Engineer: The target is the exodeoxyribonuclease 7 small subunit from Bacillota.

Target sequence: MSKQYTFQEAMDRLDEIVNQLNSSKLELEEAMKLFEEGLKLSKQCEEQLKSFETKMNTLLINEGENNGSL

Starting minibinder sequence: MKEHLKKARAIRKAARDFRAKLVKIAKLAEKLKEKFVPQVDDGLRDELRDALNDIRDAFEDMADSMGDSISAMNDDIEGLEEIVAAEES

Predicted starting complex, target first:
């Protein structure tokens, strides 16, 4: 596990990576490192959205069971 | 030249894998919007819709930018393939 990003931080870094890959003439090694980082951050974003789905399902189930407690 | 072709193909594969993930995330955001926006209270509905739309749009834009890069790589690889084919004849 490397550095954990918030979802917004990951999106910002991914946008930067895409801009660098699209705009710059990079050496092969530099481009491969950026693709590797991009894939890793994209996997983090996917996992965070799947976690959000799980949390929403839980919240909607609990709302349907509403008993007034915390 | 064969080594250059192998490296170019590796780069293109990495770019395609990255783009595919970006597309997948955009589609996941759209799926989540369709699934949950109708189910949340009115007070959260607009915020949730807007956030998921923004996520979908950002990842679609990034995927489109990578698609342009991949198209350029396809042209470069086609040229390298012609050179390698000539060398093998």

Analyst: Every structure and binding outcome here is computed rather than measured.

Engineer: The first candidate changes binder Lys35 to Arg and Ser65 to Asp. Lys35, in helix 1, forms a salt bridge with target Glu53, while Ser65, in helix 2, grazes target Val18 and Asn22. Does it outperform the starting design?

Analyst: No, it is predicted to bind far worse. No reliable bound pose emerges, so contacts cannot explain the loss, and neither substitution can be singled out. The starting design remains the template, the best design so far.

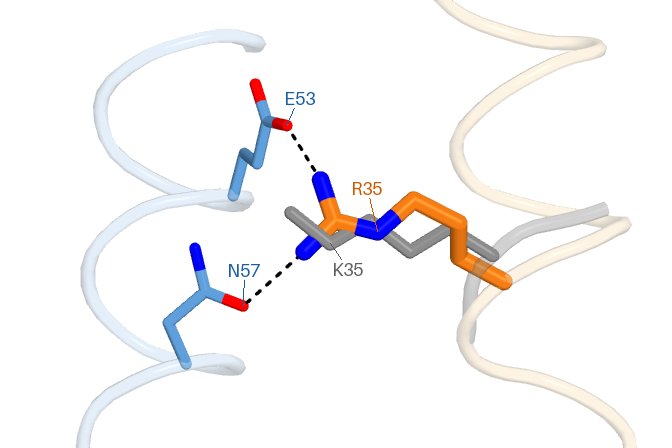
Binder Lys35 to Arg is shown with the old side chain gray, the new one orange, and target Glu53 and Asn57 blue. In every panel, a dashed line is a polar contact in that particular model; some don't hold up in repeat predictions, and the text doesn't count them.

Engineer: Binder Leu28, in helix 1, rests against target Leu49. Is Leu28 to Arg expected to keep, gain or lose binding?

Analyst: It is likely to gain binding. Arginine keeps that contact and forms a salt bridge with target Glu53, which binder Lys31 gives up. Its long stem probably stands in for leucine while its positive tip reaches the acid. Arg28 joins the template.

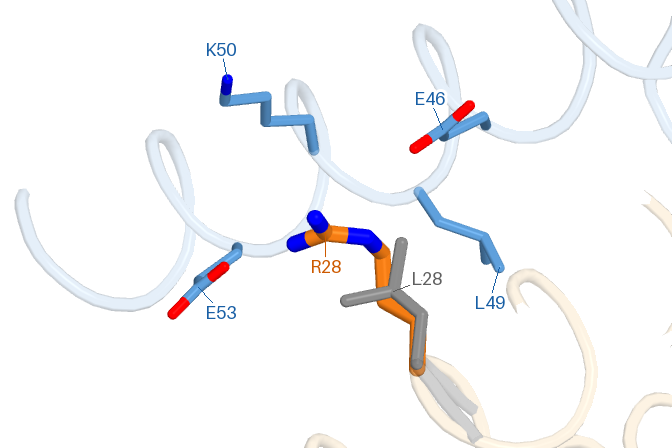
Binder Leu28 to Arg is shown with target Glu46, Leu49, Lys50 and Glu53.

Engineer: Binder Gln39 touches target Leu60, and binder Met62, in helix 2, lies against target Leu14, Asp15 and Val18. How does Gln39 to Ala with Met62 to Arg sort: stronger binder, weaker binder or no change?

Analyst: A much weaker binder, by prediction, so the template stays. Ala39 still touches target Leu60. Arg62 pairs with target Asp15 but leaves Leu14, and helix 1 loses some packing. The salt bridge may be poor compensation for lost hydrophobic contact, though either substitution could contribute.

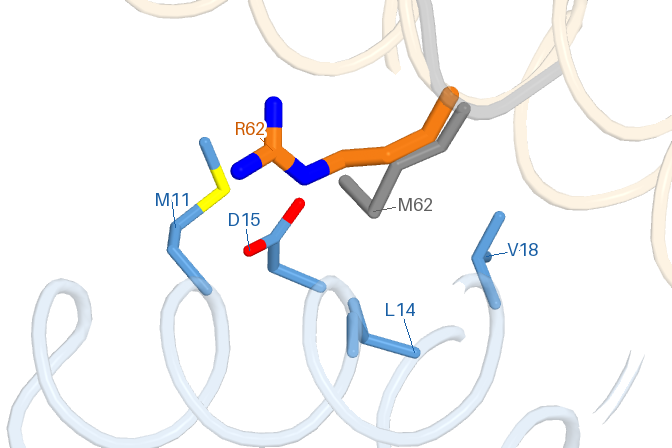
Binder Met62 to Arg is shown with target Met11, Leu14, Asp15 and Val18.

Engineer: Binder Ser69, in helix 2, hydrogen-bonds to target Asn22. Predict the effect of Ser69 to Asn on complex formation.

Analyst: It is predicted to leave complex formation about the same. Asparagine bonds to the backbone of target Leu21 instead, apparently an even trade. The template keeps serine.

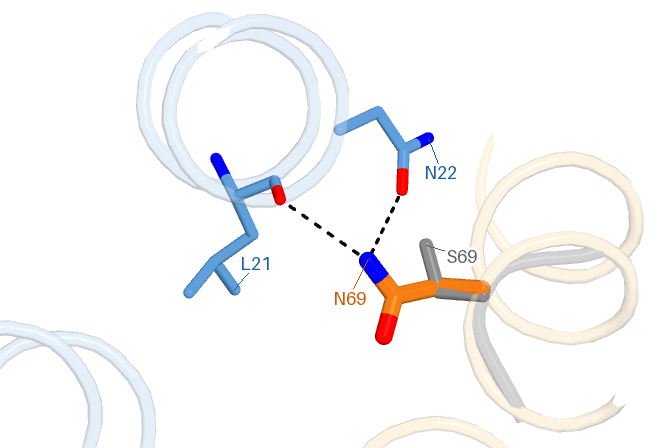
Binder Ser69 to Asn is shown with target Leu21 and Asn22.

Engineer: In binder helix 1, Asp17 grazes target Leu39, while Phe18 nestles among target Leu14, Ile17, Val18, Leu21, Phe35, Gly38 and Leu39. Does Asp17 to Leu with Phe18 to Thr outperform the template?

Analyst: No, its predicted binding is far worse, and both are dropped. Binder Leu17 still only grazes target Leu39, and Thr18 scarcely reaches target Phe35 and Leu39. Small, polar threonine probably leaves this hydrophobic groove underfilled, although its effect is not isolated.

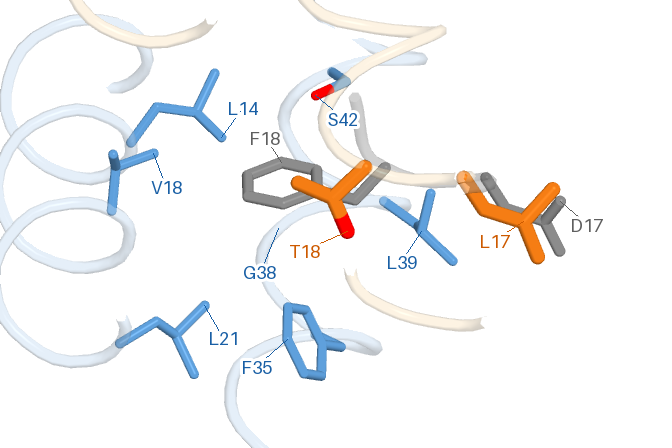
Binder Phe18 to Thr and Asp17 to Leu are shown with target Leu14, Val18, Leu21, Phe35, Gly38, Leu39 and Ser42.

Engineer: Binder Gln39 meets target Leu60 from the end of helix 1. Should Gln39 to Val keep, gain or lose binding?

Analyst: It is likely to keep it. Valine touches the same leucine, suggesting that this contact gains little from a more hydrophobic partner. The template is unchanged.

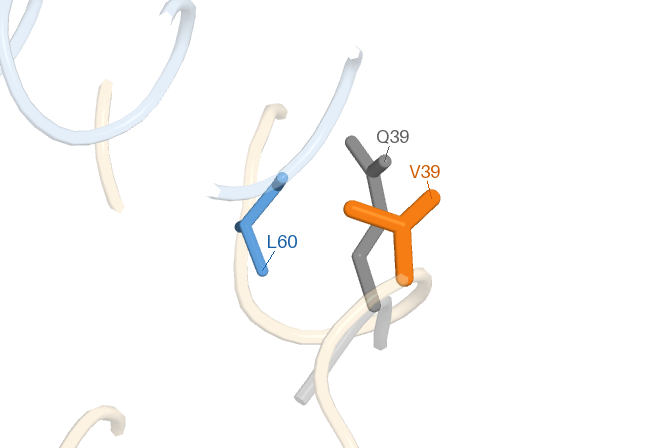
Binder Gln39 to Val is shown with target Leu60.

Engineer: Binder Phe36, in helix 1, sits against target Glu53, Met56, Asn57 and Leu60. Is the Phe36 to Trp candidate stronger, weaker or unchanged?

Analyst: Far weaker, as modelled. Tryptophan adds a hydrogen bond to target Glu53 and keeps Asn57, but loses Met56 and Leu60. The larger ring probably fits this surface less well. Phe36 stays.

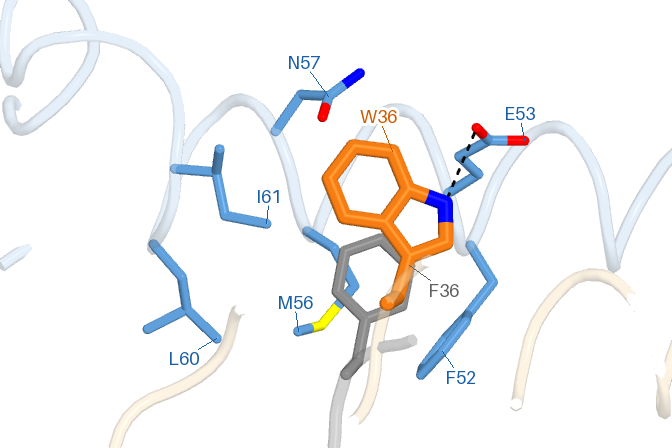
Binder Phe36 to Trp is shown with target Phe52, Glu53, Met56, Asn57, Leu60 and Ile61.

Engineer: Binder Ile25, midway along helix 1, contacts target Ser42. What does Ile25 to Leu do to complex formation?

Analyst: Complex formation is predicted to be favoured. Leucine reaches target Cys45 and Glu46 as well as Ser42, perhaps because it branches farther from the backbone. Some contacts elsewhere lapse, including the salt bridge from binder Lys21 to target Glu46, but Leu25 enters the template.

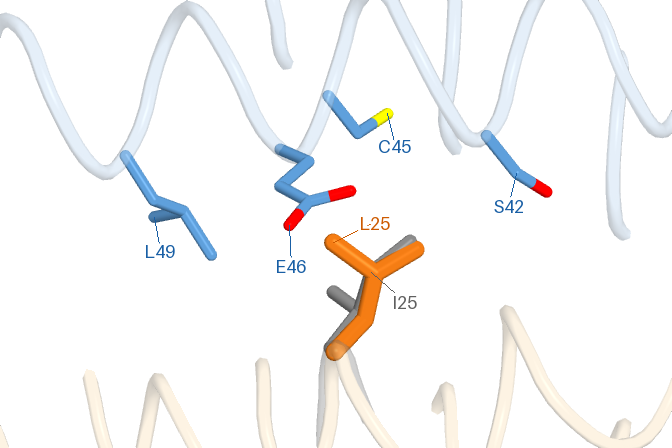
Binder Ile25 to Leu is shown with target Ser42, Cys45, Glu46 and Leu49.

Engineer: Binder Lys24, in helix 1, skims target Glu46, and binder Asp41, in the loop, lies near the like charge of target Glu63. Does Lys24 to Arg with Asp41 to His outperform the template?

Analyst: No, they are predicted to perform alike. Arg24 still only skims its neighbour, and His41 has no lasting target contact. Removing the like charge brings no evident benefit, perhaps because it is peripheral. Neither is kept.

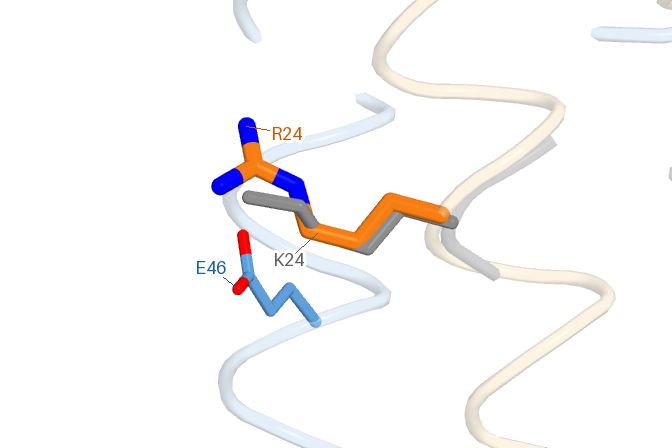
Binder Lys24 to Arg is shown with target Glu46.

Engineer: Binder Ile11, early in helix 1, leans on target Leu28 and Phe35. Is Ile11 to Ala expected to keep, gain or lose binding?

Analyst: It is likely to gain binding. Alanine only brushes target Leu28, Met32 and Phe35, and binder Lys7 and Phe18 also lose some packing, so the contacts do not explain the gain. Alanine's preference for helices, or relief of crowding, might. The template takes Ala11.

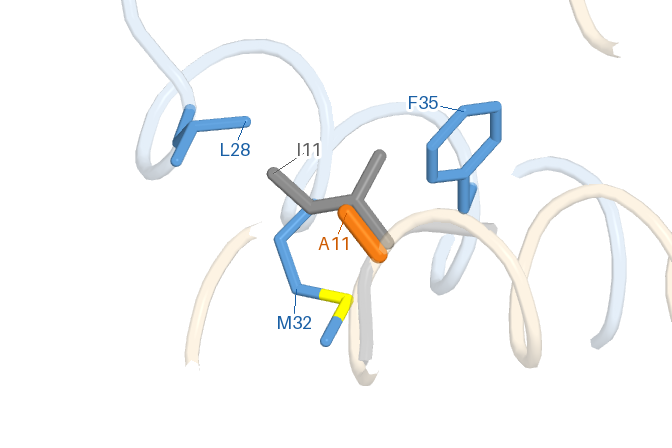
Binder Ile11 to Ala is shown with target Leu28, Met32 and Phe35.

Engineer: Binder Phe18 now contacts target Leu14, Ile17, Val18, Gly38 and Leu39, and binder Ser69 hydrogen-bonds to target Asn22. Sort Phe18 to Leu with Ser69 to Ile: stronger, weaker or no change?

Analyst: A stronger binder is predicted. Leu18 keeps target Gly38 and Leu39, while binder Leu22 picks up target Leu14. Ile69 replaces the hydrogen bond with packing against target Leu21 and Asn22. Hydrophobic coverage may be better distributed, but neither substitution can take the credit alone. Both join the template.

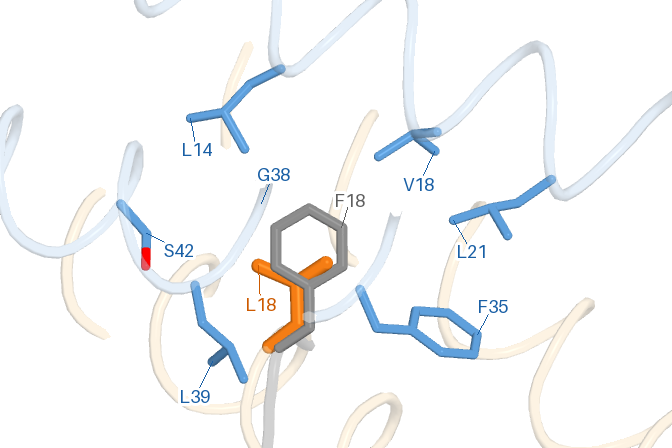
Binder Phe18 to Leu is shown with target Leu14, Val18, Leu21, Phe35, Gly38, Leu39 and Ser42.

Engineer: In binder helix 2, Met62 covers target Leu14, Asp15 and Val18, and Asp68 just reaches target Asn22. Predict how Met62 to Ala with Asp68 to Ser affects complex formation.

Analyst: It is predicted to be disfavoured, so the template stands. Ala62 retains only a faint touch on target Val18, and Ser68 makes no stable contact. Both candidates replacing Met62 lose its contact with target Leu14, which suggests that this packing matters, though each carries another substitution.

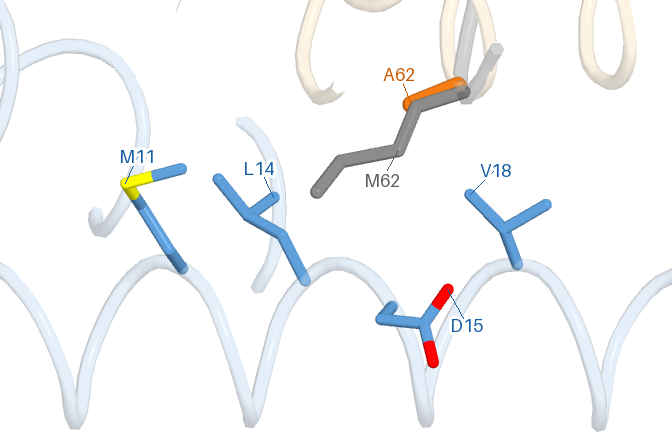
Binder Met62 to Ala is shown with target Met11, Leu14, Asp15 and Val18.

Engineer: Binder Asp17 rests on target Leu39, and binder Gln39 on target Leu60. Does Asp17 to Ser with Gln39 to Lys outperform the template?

Analyst: No, their modelled binding is similar. Both contacts persist, although binder Lys21 loses its salt bridge with target Glu46. These positions seem tolerant of different polar side chains. Neither substitution is carried forward.

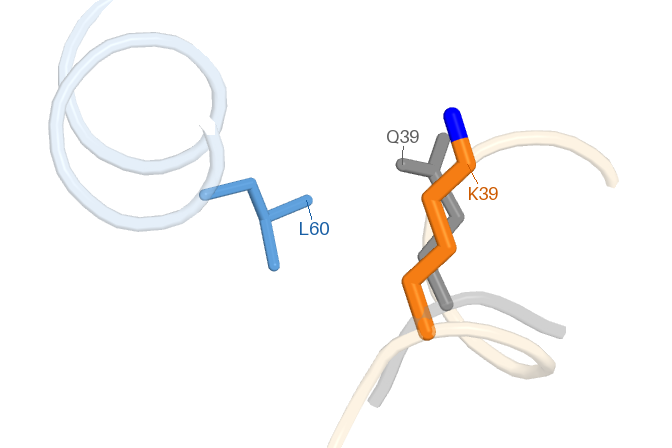
Binder Gln39 to Lys is shown with target Leu60.

Engineer: Binder Ile69 lies against target Leu21 and Asn22. Would Ile69 to Tyr keep, gain or lose binding?

Analyst: It is expected to keep it. Tyrosine contacts target Leu21 and Phe35, while binder Ser65 gains a backbone hydrogen bond with target Asn22. The ring seems to offer a comparable way of covering this patch. Ile69 stays.

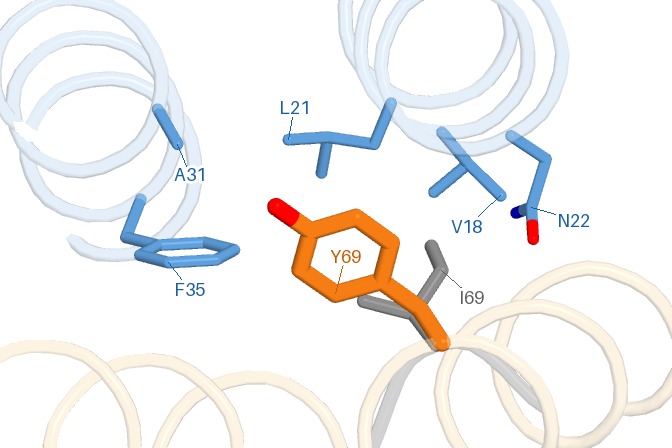
Binder Ile69 to Tyr is shown with target Val18, Leu21, Asn22, Ala31 and Phe35.

Engineer: Binder Leu18 touches target Gly38 and Leu39. Does Leu18 to Trp sort as stronger, weaker or no change?

Analyst: No real change is predicted. Tryptophan spreads across the groove and hydrogen-bonds to target Ser42 and the Gly38 backbone. However, binder Leu22, Ile55 and Met66 lose target Leu14, Met11 and Val18, respectively, so its gains may come at its neighbours' expense. The template keeps Leu18.

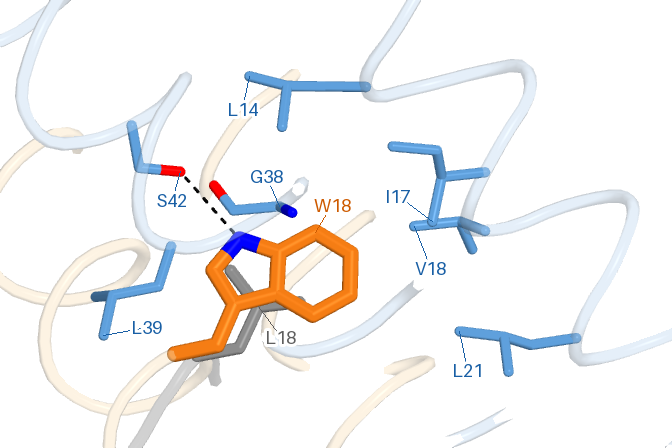
Binder Leu18 to Trp is shown with target Leu14, Ile17, Val18, Leu21, Gly38, Leu39 and Ser42.

Engineer: Binder Phe36 contacts target Glu53, Met56, Asn57 and Leu60, and binder Ile69 contacts target Leu21 and Asn22. What is the outlook for complex formation with Phe36 to Trp plus Ile69 to Trp?

Analyst: It is predicted to be disfavoured. Trp36 loses target Glu53, while Trp69 trades target Asn22 for Phe35, which binder Met73 no longer touches. Trp36 is the likelier cause given its result alone, although the lost contacts differ here. Neither is kept.

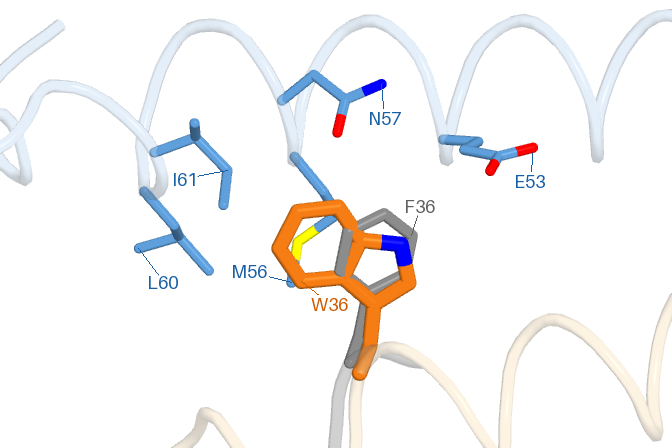
Binder Phe36 to Trp is shown with target Glu53, Met56, Asn57, Leu60 and Ile61.

Engineer: Binder His4, near the start of helix 1, rests on target Leu28. Does His4 to Lys outperform the template?

Analyst: No, they perform alike in the predictions. Lysine hardly reaches that leucine, but binder Ala11 now meets it, perhaps compensating. His4 remains.

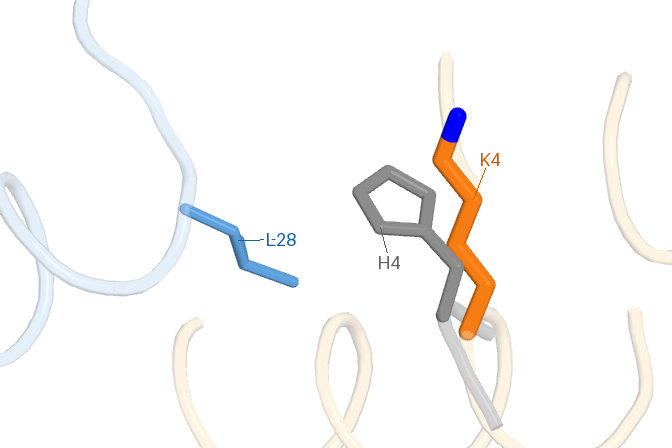
Binder His4 to Lys is shown with target Leu28.

Engineer: Binder Ala15, in helix 1, sits against target Phe35. Is Ala15 to Leu expected to keep, gain or lose binding?

Analyst: It is likely to lose binding by a wide margin. Leucine still contacts target Phe35, but binder Met66 loses that ring, binder Ile55 loses target Met11, and binder Lys21 loses its salt bridge. The extra bulk probably wedges the helices out of position. The template keeps Ala15.

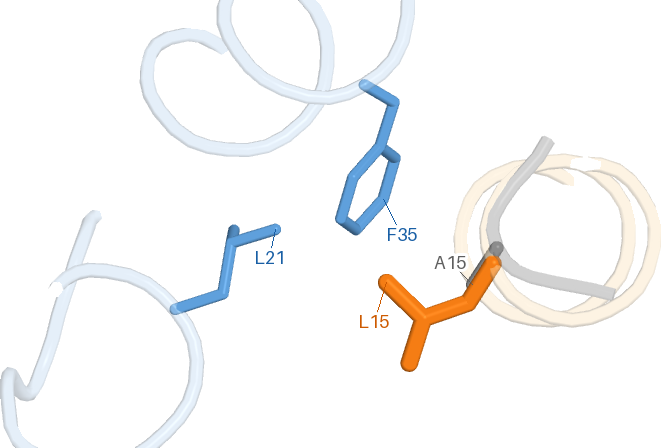
Binder Ala15 to Leu is shown with target Leu21 and Phe35.

Engineer: Which design is best overall?

Analyst: The one combining Ile11 to Ala, Phe18 to Leu, Ile25 to Leu, Leu28 to Arg and Ser69 to Ile. It is predicted to bind far better than the starting design, with a confidently modelled interface.

Its sequence: MKEHLKKARAARKAARDLRAKLVKLAKRAEKLKEKFVPQVDDGLRDELRDALNDIRDAFEDMADSMGDIISAMNDDIEGLEEIVAAEES

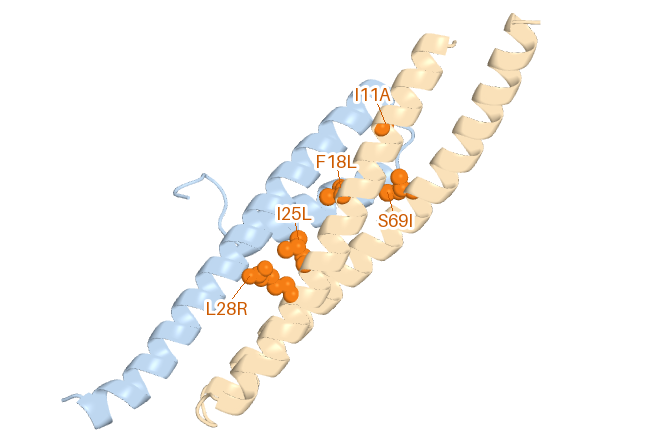
The whole final complex is shown with the target pale blue, the binder pale orange, and side chains that differ from the start as orange spheres.

Engineer: What does this target want from a binder?

Analyst: The predictions favour a closely fitted hydrophobic face across both binder helices. On helix 1, Leu18 meets target Gly38 and Leu39, Leu25 reaches target Cys45, and Phe36 covers target Met56 and Leu60. On helix 2, Ile55 and Phe59 cover target Phe7 and Met11, Met62 and Met66 meet target Val18, and isoleucine or tyrosine at 69 covers target Leu21.

They also favour small side chains at binder positions 11 and 15, near target Phe35, and arginine at 28, which combines packing with a salt bridge to target Glu53. Binder position 39 appears permissive.

They argue against leucine at binder position 15 and tryptophan at 36. Less certainly, since these come from paired substitutions, they disfavour a small polar residue at 18 and a small or charged one at 62. Extra contacts alone do not ensure better predicted binding, so a side chain should fill its space without displacing its neighbours.